# Designing a minibinder against single-stranded DNA-binding protein

The target was a single-stranded DNA-binding protein from Pseudomonadota, one of a family that coats and protects exposed DNA during replication and repair. The site was a patch of strands and neighbouring loops, mixing basic and aromatic side chains.

Target sequence: MSSINRVELLGHTGADPEIRYTPDGTPVATLSIATDRYWKDKKTGEQHEDVEWTRVVLWGRLAEVAEKYLRKGSRCHIDGRLRTRKWQDKQTGQDRYATEVVGLSLILLDRRDAASEQPASASAVPPETGPDPDDDIPL

Starting binder, 82 residues: ETLEEKIYELFGEIQDLYYDAYFPPDEDEVDEELIEEAKKKIIELKKLAQEYKKENGQPPESYYAYAQNVLPSGVKKVFLKQ

Folding the sequences together gives this model.
């Protein structure tokens, strides 16, 4: 057992998903997910709301589901892992960092139009029966 | 670390390499070196998956779902043609 890197989000999208495609046609969706935290200022009694915005990247089947069913304000559940990219800004030479959640499952929580489509996840396509797996894995 | 854990870690590494290659933060050109590295890891992934199947009679739980979500479309068709 080496480590655990897991993120669970239950919240709302801040915009329609941004969809891009790799050269071979693989879809990649980027989401911004709002999650809320409420707290009360102990000195004044005022109620406050903090919103955490998390950037989520979905690949393949998950990206297809996101594009088809998620819109600004959609409610969803995401399991994923954190990933930080570090690079040097070409203009300034300064280190830049971006932290994203790489999505491993997506569950649509808007009840009306998603009833016929199952939530997408890494386990959404289990083996049908005991057939032999695909033995030919090309590069 | 178990063979299953190694397999899922490789899926993540391959996914990250393709993402960095195709969508660099400064919107540079595609990084072909990272694609070649990803291809080498796919070879390793196939070896580990075959070893797992030999030992267990079937691939790891969620193996096909991960392949469908991680690998490029052309590659995943070969993975999932059953």
């Amino acid at each position: 057992m080496s480590s655990i890197n897991r993120v669970e989000l239950l919240g709302h999208t801040g915009a329609d998903p941004e969809i891009r495609y790799t050269p071979d046609g693989t879809p990649v969706a980027t989401l911004s997910i709002a999650t809320d935290r409420y707290w009360k200022d102990k000195k004044t009694g005022e109620q406050h709301e903090d919103v955490e915005w998390t950037r989520v990247v979905l690949w393949g089947r998950l990206a297809e589901v996101a594009e088809k069913y998620l819109r600004k304000g959609s409610r969803c559940h995401i399991d994923g892992r954190l990933r930080t990219r570090k690079w040097q800004d070409k203009q300034t030479g300064q280190d830049r960092y971006a932290t994203e959640v790489v999505g491993l499952s997506l569950i649509l929580l808007d009840r009306r139009d998603a009833a016929s489509e199952q939530p997408a996840s890494a386990s959404a396509v289990p083996p049908e029966t005991g057939p032999d797996p695909d033995d030919d894995i090309p590069l | 670390e178990t063979l299953e854990e190694k397999i899922y870690e490789l899926f993540g590494e391959i996914q990250d390499l393709y993402y960095d290659a195709y969508f660099p933060p400064d919107e540079d050109e595609v990084d072909e070196e990272l694609i070649e590295e990803a291809k080498k890891k796919i070879i390793e992934l196939k070896k580990l998956a075959q070893e797992y199947k030999k030992e267990n009679g079937q691939p790891p739980e969620s193996y096909y779902a991960y392949a469908q979500n991680v690998l490029p479309s052309g590659v995943k068709k070969v993975f999932l043609k059953q």

Every structure and binding outcome here came from computation, with no experiments behind it. In the starting model, the binder's first helix and the following loop lay across the target's Trp59, Arg81, Arg83 and Arg85. Each design mutated the best binder so far, called the template, and was compared with it.

## 1. Positions 19 and 46

Mutating tyrosine 19 to asparagine and lysine 46 to tyrosine gave a poorer predicted binder. Tyr19, on helix 1, had packed against the target's Val28, Val57, Trp59 and Arg85. Asparagine kept a hydrogen bond to the target's Glu100 but packed only on Trp59, and the binder shifted. Position 46 had hardly made contact, so the missing ring was the likelier cause.

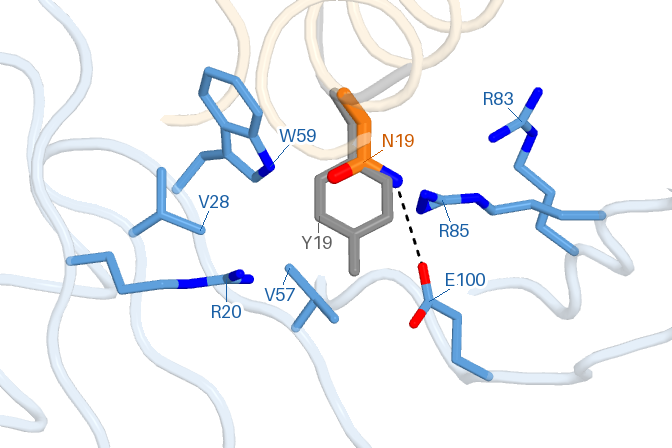
Tyrosine 19 to asparagine near the target's Val28, Val57, Trp59 and Glu100, with the old side chain gray, the new one orange and target residues blue. The close-ups each come from a single predicted structure, whose polar contacts are dashed; only those that persist from model to model count as bonds in the text.

## 2. Positions 15, 42 and 46

Glutamine 15 to glutamate, isoleucine 42 to histidine and lysine 46 to arginine together came out behind in the prediction. On helix 1, Glu15 turned a hydrogen bond with the target's Arg81 into a salt bridge but stopped packing on its Trp59. The other two, on helix 2, touched the target's tail as the binder moved. The new charge pair apparently did not offset the losses.

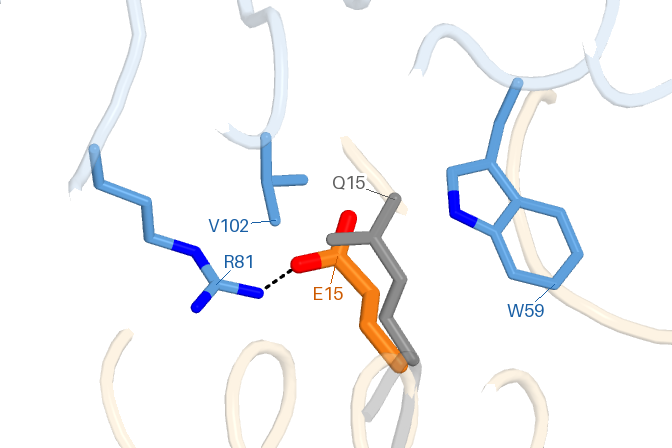
Glutamine 15 to glutamate beside the target's Trp59, Arg81 and Val102.

## 3. Positions 12 and 20

With glycine 12 to aspartate and aspartate 20 to glutamine, both on helix 1, the model scored below the template. Asp12 gained a salt bridge to the target's Arg81, replacing a backbone hydrogen bond. But Asp20 had bridged the target's Arg83 and Arg85, and neutral glutamine only hydrogen-bonded to Arg85 in a shifted pose. The acid may have been more useful between two arginines.

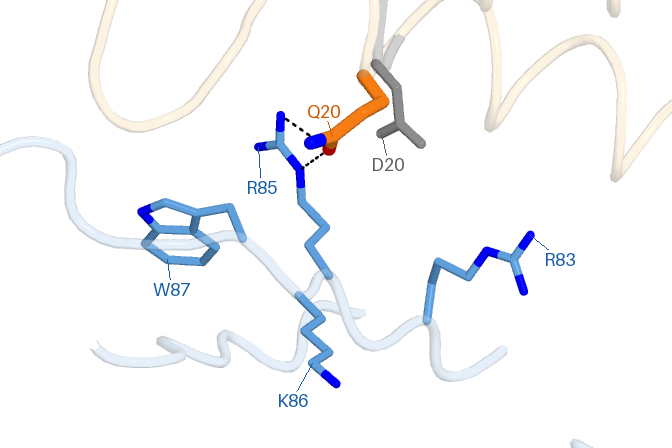
Aspartate 20 to glutamine near the target's Arg83 and Arg85.

## 4. Positions 16 and 26

Aspartate 16 to glutamine, paired with aspartate 26 to glutamate, made a far poorer predicted binder, with no reliable placement. Asp16 had formed salt bridges with the target's Arg81 and Arg83, while the binder's loop residue Asp26 had hydrogen-bonded to the target's Trp87. Neutralizing the first acid or lengthening the second could have been responsible.

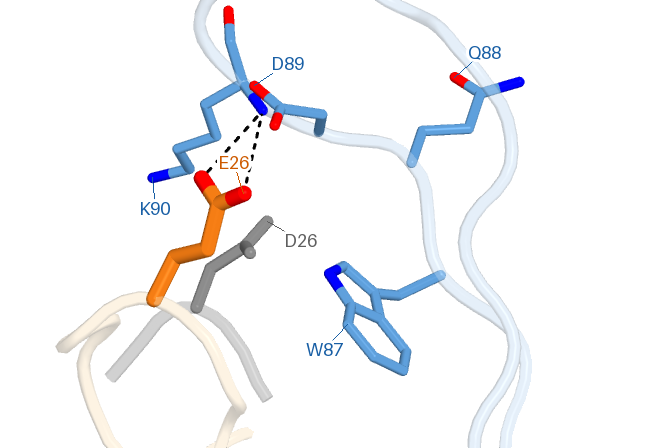
Aspartate 26 to glutamate near the target's Trp87 and Lys90.

## 5. Positions 79 and 80

Phenylalanine 79 to threonine and leucine 80 to histidine left the prediction about level, and the template stayed. These helix 4 positions made little or no target contact before or after, which probably explained their tolerance even though the pose moved.

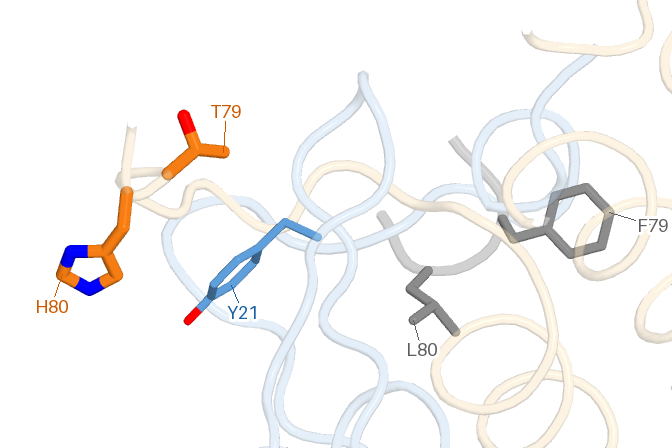
Phenylalanine 79 to threonine and leucine 80 to histidine, with the target's Tyr21 and the old binder laid onto the new pose.

## 6. Positions 20 and 82

The design with aspartate 20 to asparagine and glutamine 82 to tyrosine fell far behind in the prediction and could not be placed with confidence. Asparagine has aspartate's shape without the charge that paired with the target's Arg83 and Arg85. The binder's terminal Gln82 had only grazed the target, making the lost charge the main suspect.

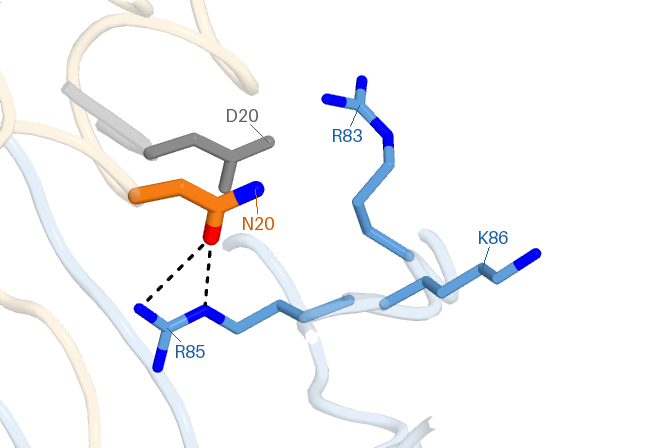
Aspartate 20 to asparagine near the target's Arg83, Arg85 and Lys86.

## 7. Positions 19 and 23

Changing tyrosine 19 to phenylalanine and phenylalanine 23 to methionine produced a poorer predicted binder. Lacking a hydroxyl, Phe19 lost the hydrogen bond to the target's Glu100, and it also left Val28. In the binder's loop, Met23 kept phenylalanine's contacts with the target's Arg20, Thr22 and Val28. This pointed toward position 19, although flexible methionine may also have fitted less snugly.

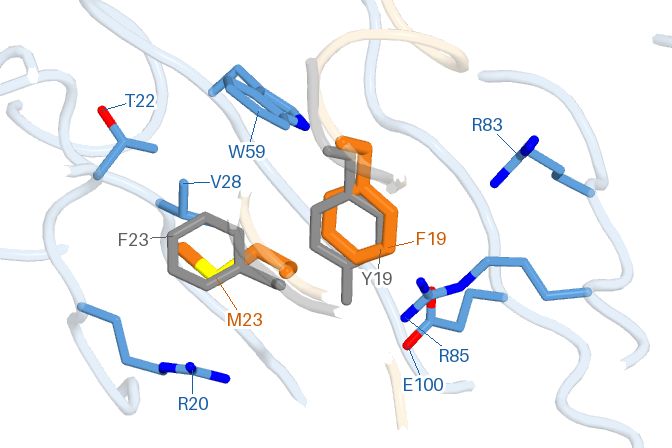
Tyrosine 19 to phenylalanine and phenylalanine 23 to methionine among the target's Arg20, Thr22, Val28, Trp59 and Glu100.

## 8. Positions 19, 23 and 66

Tyrosine 19 to aspartate, phenylalanine 23 to tyrosine and tyrosine 66 to methionine scored far below the template, and the model found no convincing pose. Asp19 put a short acid where a ring had covered the target's valines and Trp59, with possible repulsion from its Glu100. The added hydroxyl at 23 and the change at peripheral position 66 could not be judged separately.

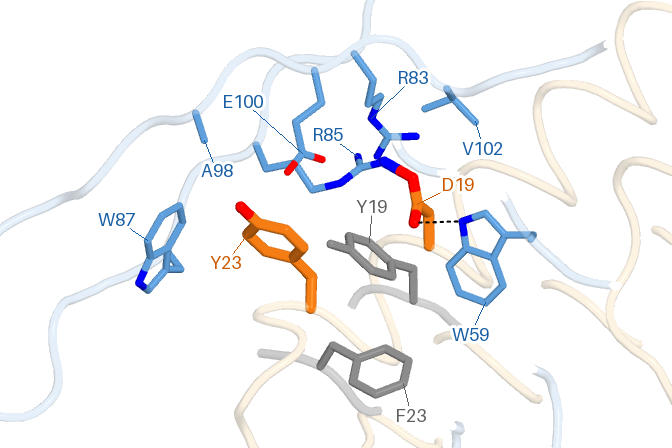
Tyrosine 19 to aspartate and phenylalanine 23 to tyrosine near the target's Trp59, Arg85 and Glu100.

## 9. Positions 23, 46 and 64

Combining phenylalanine 23 to leucine, lysine 46 to tyrosine and tyrosine 64 to tryptophan gave a much poorer predicted binder with no dependable pose. Only Phe23 had been firmly engaged, and leucine may have been too short to cover the target's Arg20, Thr22 and Val28. The two new rings could also have disturbed the binder.

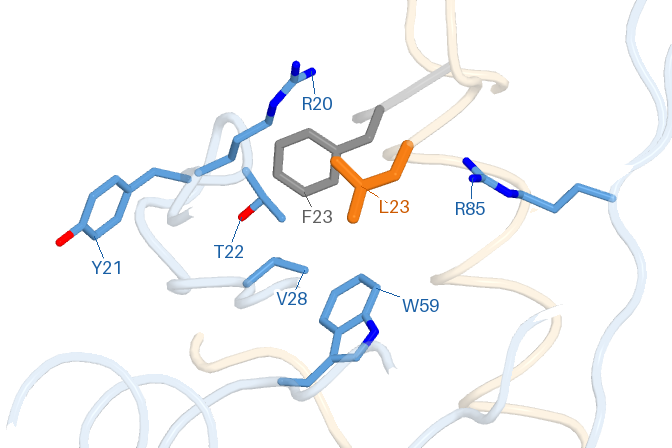
Phenylalanine 23 to leucine near the target's Arg20, Thr22 and Val28.

## 10. Position 73

Serine 73 to tyrosine came out ahead in the prediction and became the template. On helix 4, serine had hydrogen-bonded only to the target's Thr26. Tyrosine kept the backbone bond there, packed on the target's Thr26, Pro27 and Gly60, and hydrogen-bonded to Glu64 and the backbone of Arg61. A long ring with a polar tip seemed well suited to spanning these patches.

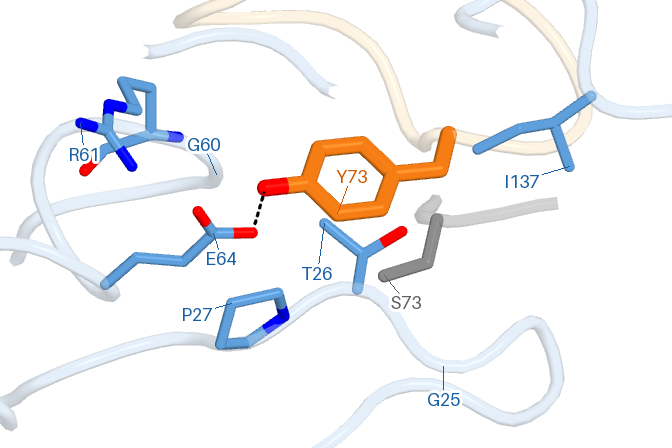
Serine 73 to tyrosine among the target's Thr26, Pro27, Gly60, Arg61 and Glu64.

## 11. Positions 20 and 73

Aspartate 20 to asparagine with tyrosine 73 to glutamine was a far poorer predicted binder. Asn20 traded its salt bridges for a hydrogen bond to the target's Arg85, and Gln73 reached only the target's Thr26. The binder shifted, and its Tyr19 lost the bond to the target's Glu100. Both weakened anchors probably contributed.

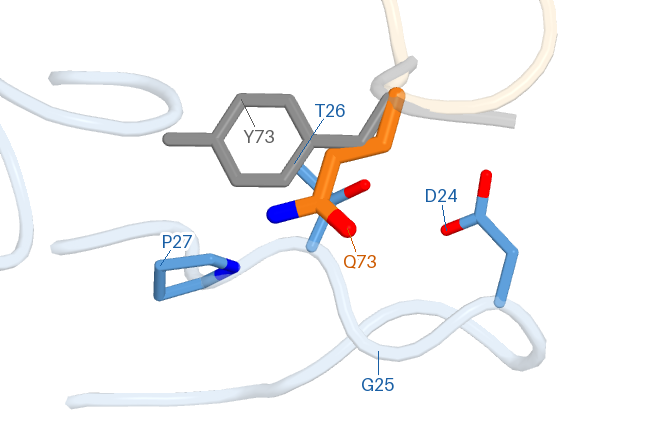
Tyrosine 73 to glutamine near the target's Thr26 and Pro27, with the old binder laid onto the new pose.

## 12. Position 68

In the prediction, glutamine 68 to leucine scored below the template. Gln68, on helix 3, had merely brushed the target's Arg61, and leucine made no lasting contact. So small a change in contacts did not explain the drop.

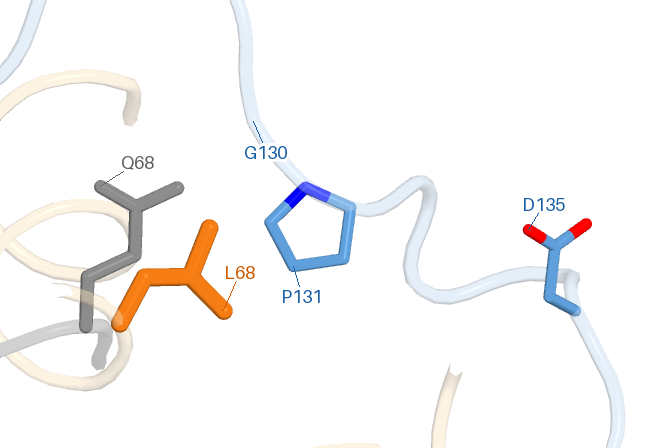
Glutamine 68 to leucine with the target's Gly130, Pro131 and Asp135.

## 13. Position 74

Glycine 74 to leucine also came out behind in the prediction. Glycine's backbone, on helix 4, had hydrogen-bonded to the target's Asp24, while leucine found no stable partner. The binder's Tyr19 also lost a bond to the target's Arg20, and helix 2 gained contacts with the target's tail. Which change mattered was unclear.

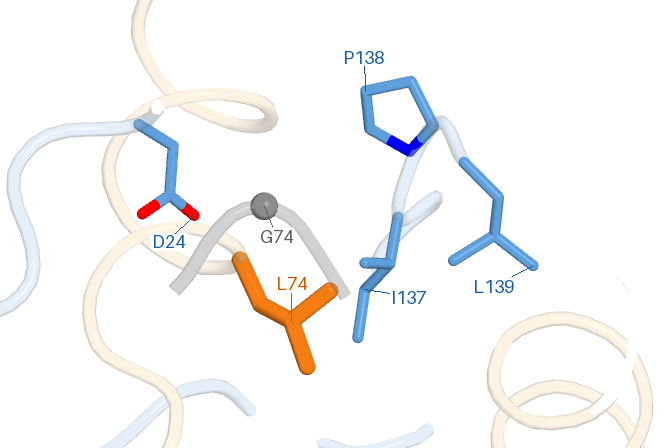
Glycine 74 to leucine with the target's Asp24, Ile137, Pro138 and Leu139.

## 14. Positions 22 and 68

Tyrosine 22 to glycine and glutamine 68 to glutamate scored far below the template, leaving the modelled placement uncertain. Tyr22, on helix 1, had packed on the target's Thr22 and Pro23. Glycine removed that surface and tends to loosen helices, so it was a likelier cause than the change at peripheral position 68.

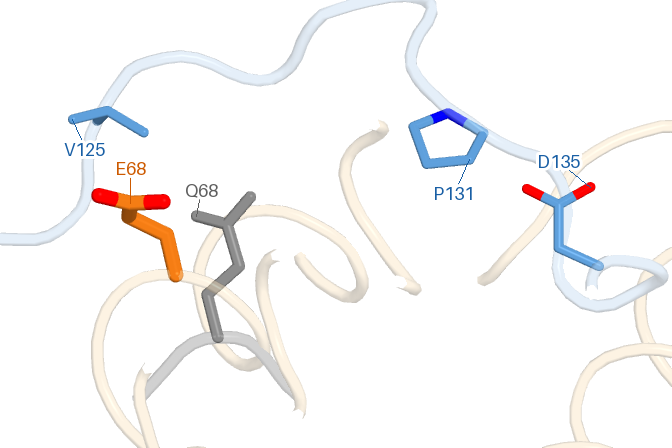
Glutamine 68 to glutamate with the target's Val125, Pro131 and Asp135.

## 15. Position 23

On its own, phenylalanine 23 to valine made a far poorer predicted binder. Valine kept the backbone hydrogen bond to the target's Arg85 and the packing on Val28, but no longer reached Arg20 or Thr22. The binder's Gly12 and Gln15 lost contacts too, suggesting that the ring had helped seat helix 1.

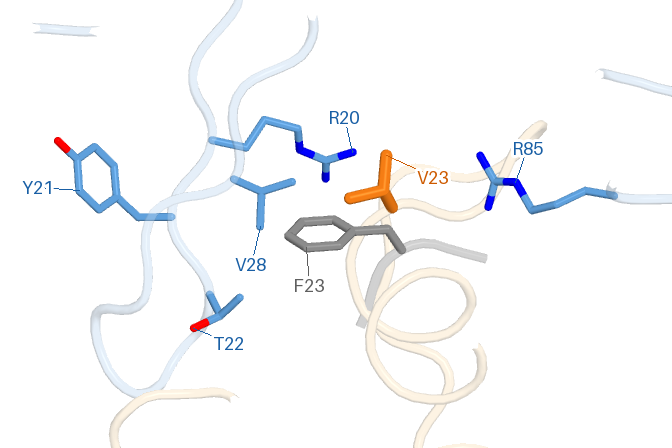
Phenylalanine 23 to valine near the target's Arg20, Thr22, Val28 and Arg85.

## 16. Position 25

Proline 25 to asparagine fell behind in the prediction. This loop proline had packed on the target's Arg85 and Trp87. Asparagine stayed on Trp87 and hydrogen-bonded to Arg85 instead, while the binder's Tyr19 lost its bond to the target's Glu100. Proline's rigidity may have held the loop in shape.

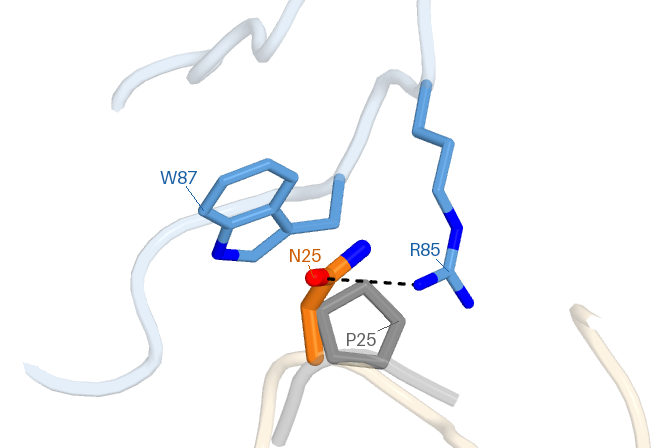
Proline 25 to asparagine beside the target's Arg85 and Trp87.

## 17. Positions 49, 68 and 81

Alanine 49 to serine, glutamine 68 to glutamate and lysine 81 to asparagine gave a better predicted binder, and all three entered the template. Ser49 and Asn81 made no consistent target contact, and Glu68 still only grazed the target's Arg61. The contacts did not explain the gain, though a more negative binder might suit this basic site. The result also suggested that glycine had caused the drop in design 14.

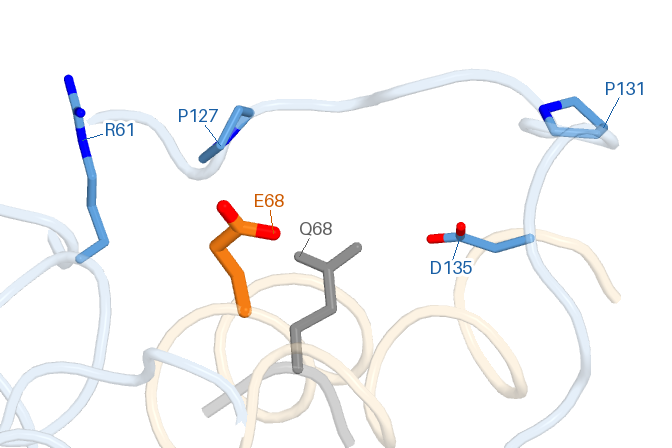
Glutamine 68 to glutamate with the target's Arg61, Pro131 and Asp135.

## 18. Positions 70 and 74

Valine 70 to alanine together with glycine 74 to isoleucine scored above the template in the prediction, and both were kept. In the loop after helix 3, Val70 had skimmed the target's Trp59, whereas Ala70 packed on its Leu62. The binder's Asn69 gained backbone hydrogen bonds to the target's Arg61 and Leu62, although Tyr73 lost its contacts with the target's Gly60 and Arg61.

Smaller alanine may have let the two backbones approach, but neither mutation was tested alone. Like leucine earlier, Ile74 gave up the bond to the target's Asp24, so that bond appeared dispensable in this setting.

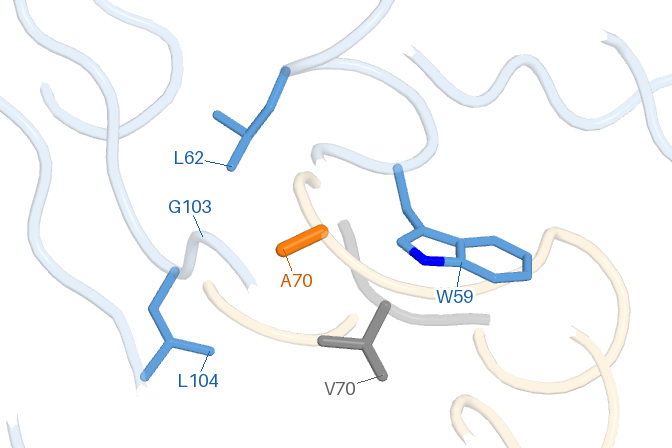
Valine 70 to alanine near the target's Trp59, Leu62 and Leu104.

## The final design

Design 18 was the best overall, a far better predicted binder than the start, with a confidently modelled interface. It carried Ser49, Glu68, Ala70, Tyr73, Ile74 and Asn81.

Final sequence: ETLEEKIYELFGEIQDLYYDAYFPPDEDEVDEELIEEAKKKIIELKKLSQEYKKENGQPPESYYAYAENALPYIVKKVFLNQ

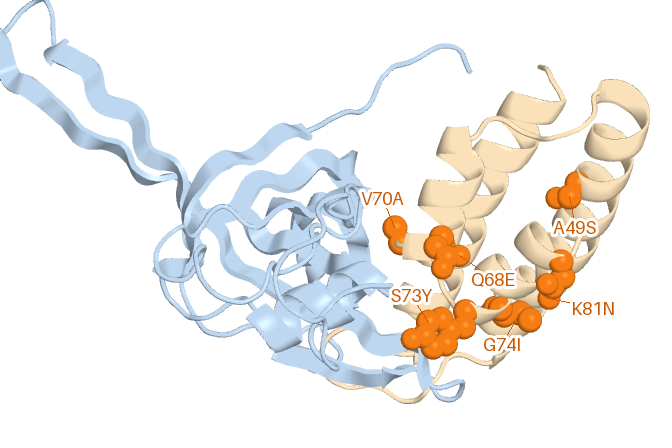
The final complex, with the target pale blue, the binder pale orange and side chains that differ from the start as orange spheres.

## What this target wants

The predictions favored acids at binder positions 16 and 20, facing the target's Arg81, Arg83 and Arg85. They also favored rings: Tyr19 over the target's Val28, Val57 and Trp59 with its hydroxyl on Glu100, Tyr22 against Thr22 and Pro23, and Phe23 across Arg20, Thr22 and Val28. The binder's Gln15 and Pro25 supported this core. Only positions 23 and 25 among these were tested alone.

At the other edge, the models preferred Tyr73, reaching from the target's Thr26 and Pro27 to Glu64, and a small Ala70 paired with Ile74, which accompanied backbone bonding to the target's Arg61 and Leu62.

The predictions argued against neutralizing the central acids, shrinking the rings or placing leucine at 68 or 74. Extra salt bridges to the target's Arg81 did not rescue designs that lost contacts elsewhere, and new contacts with its tail never came with a predicted gain.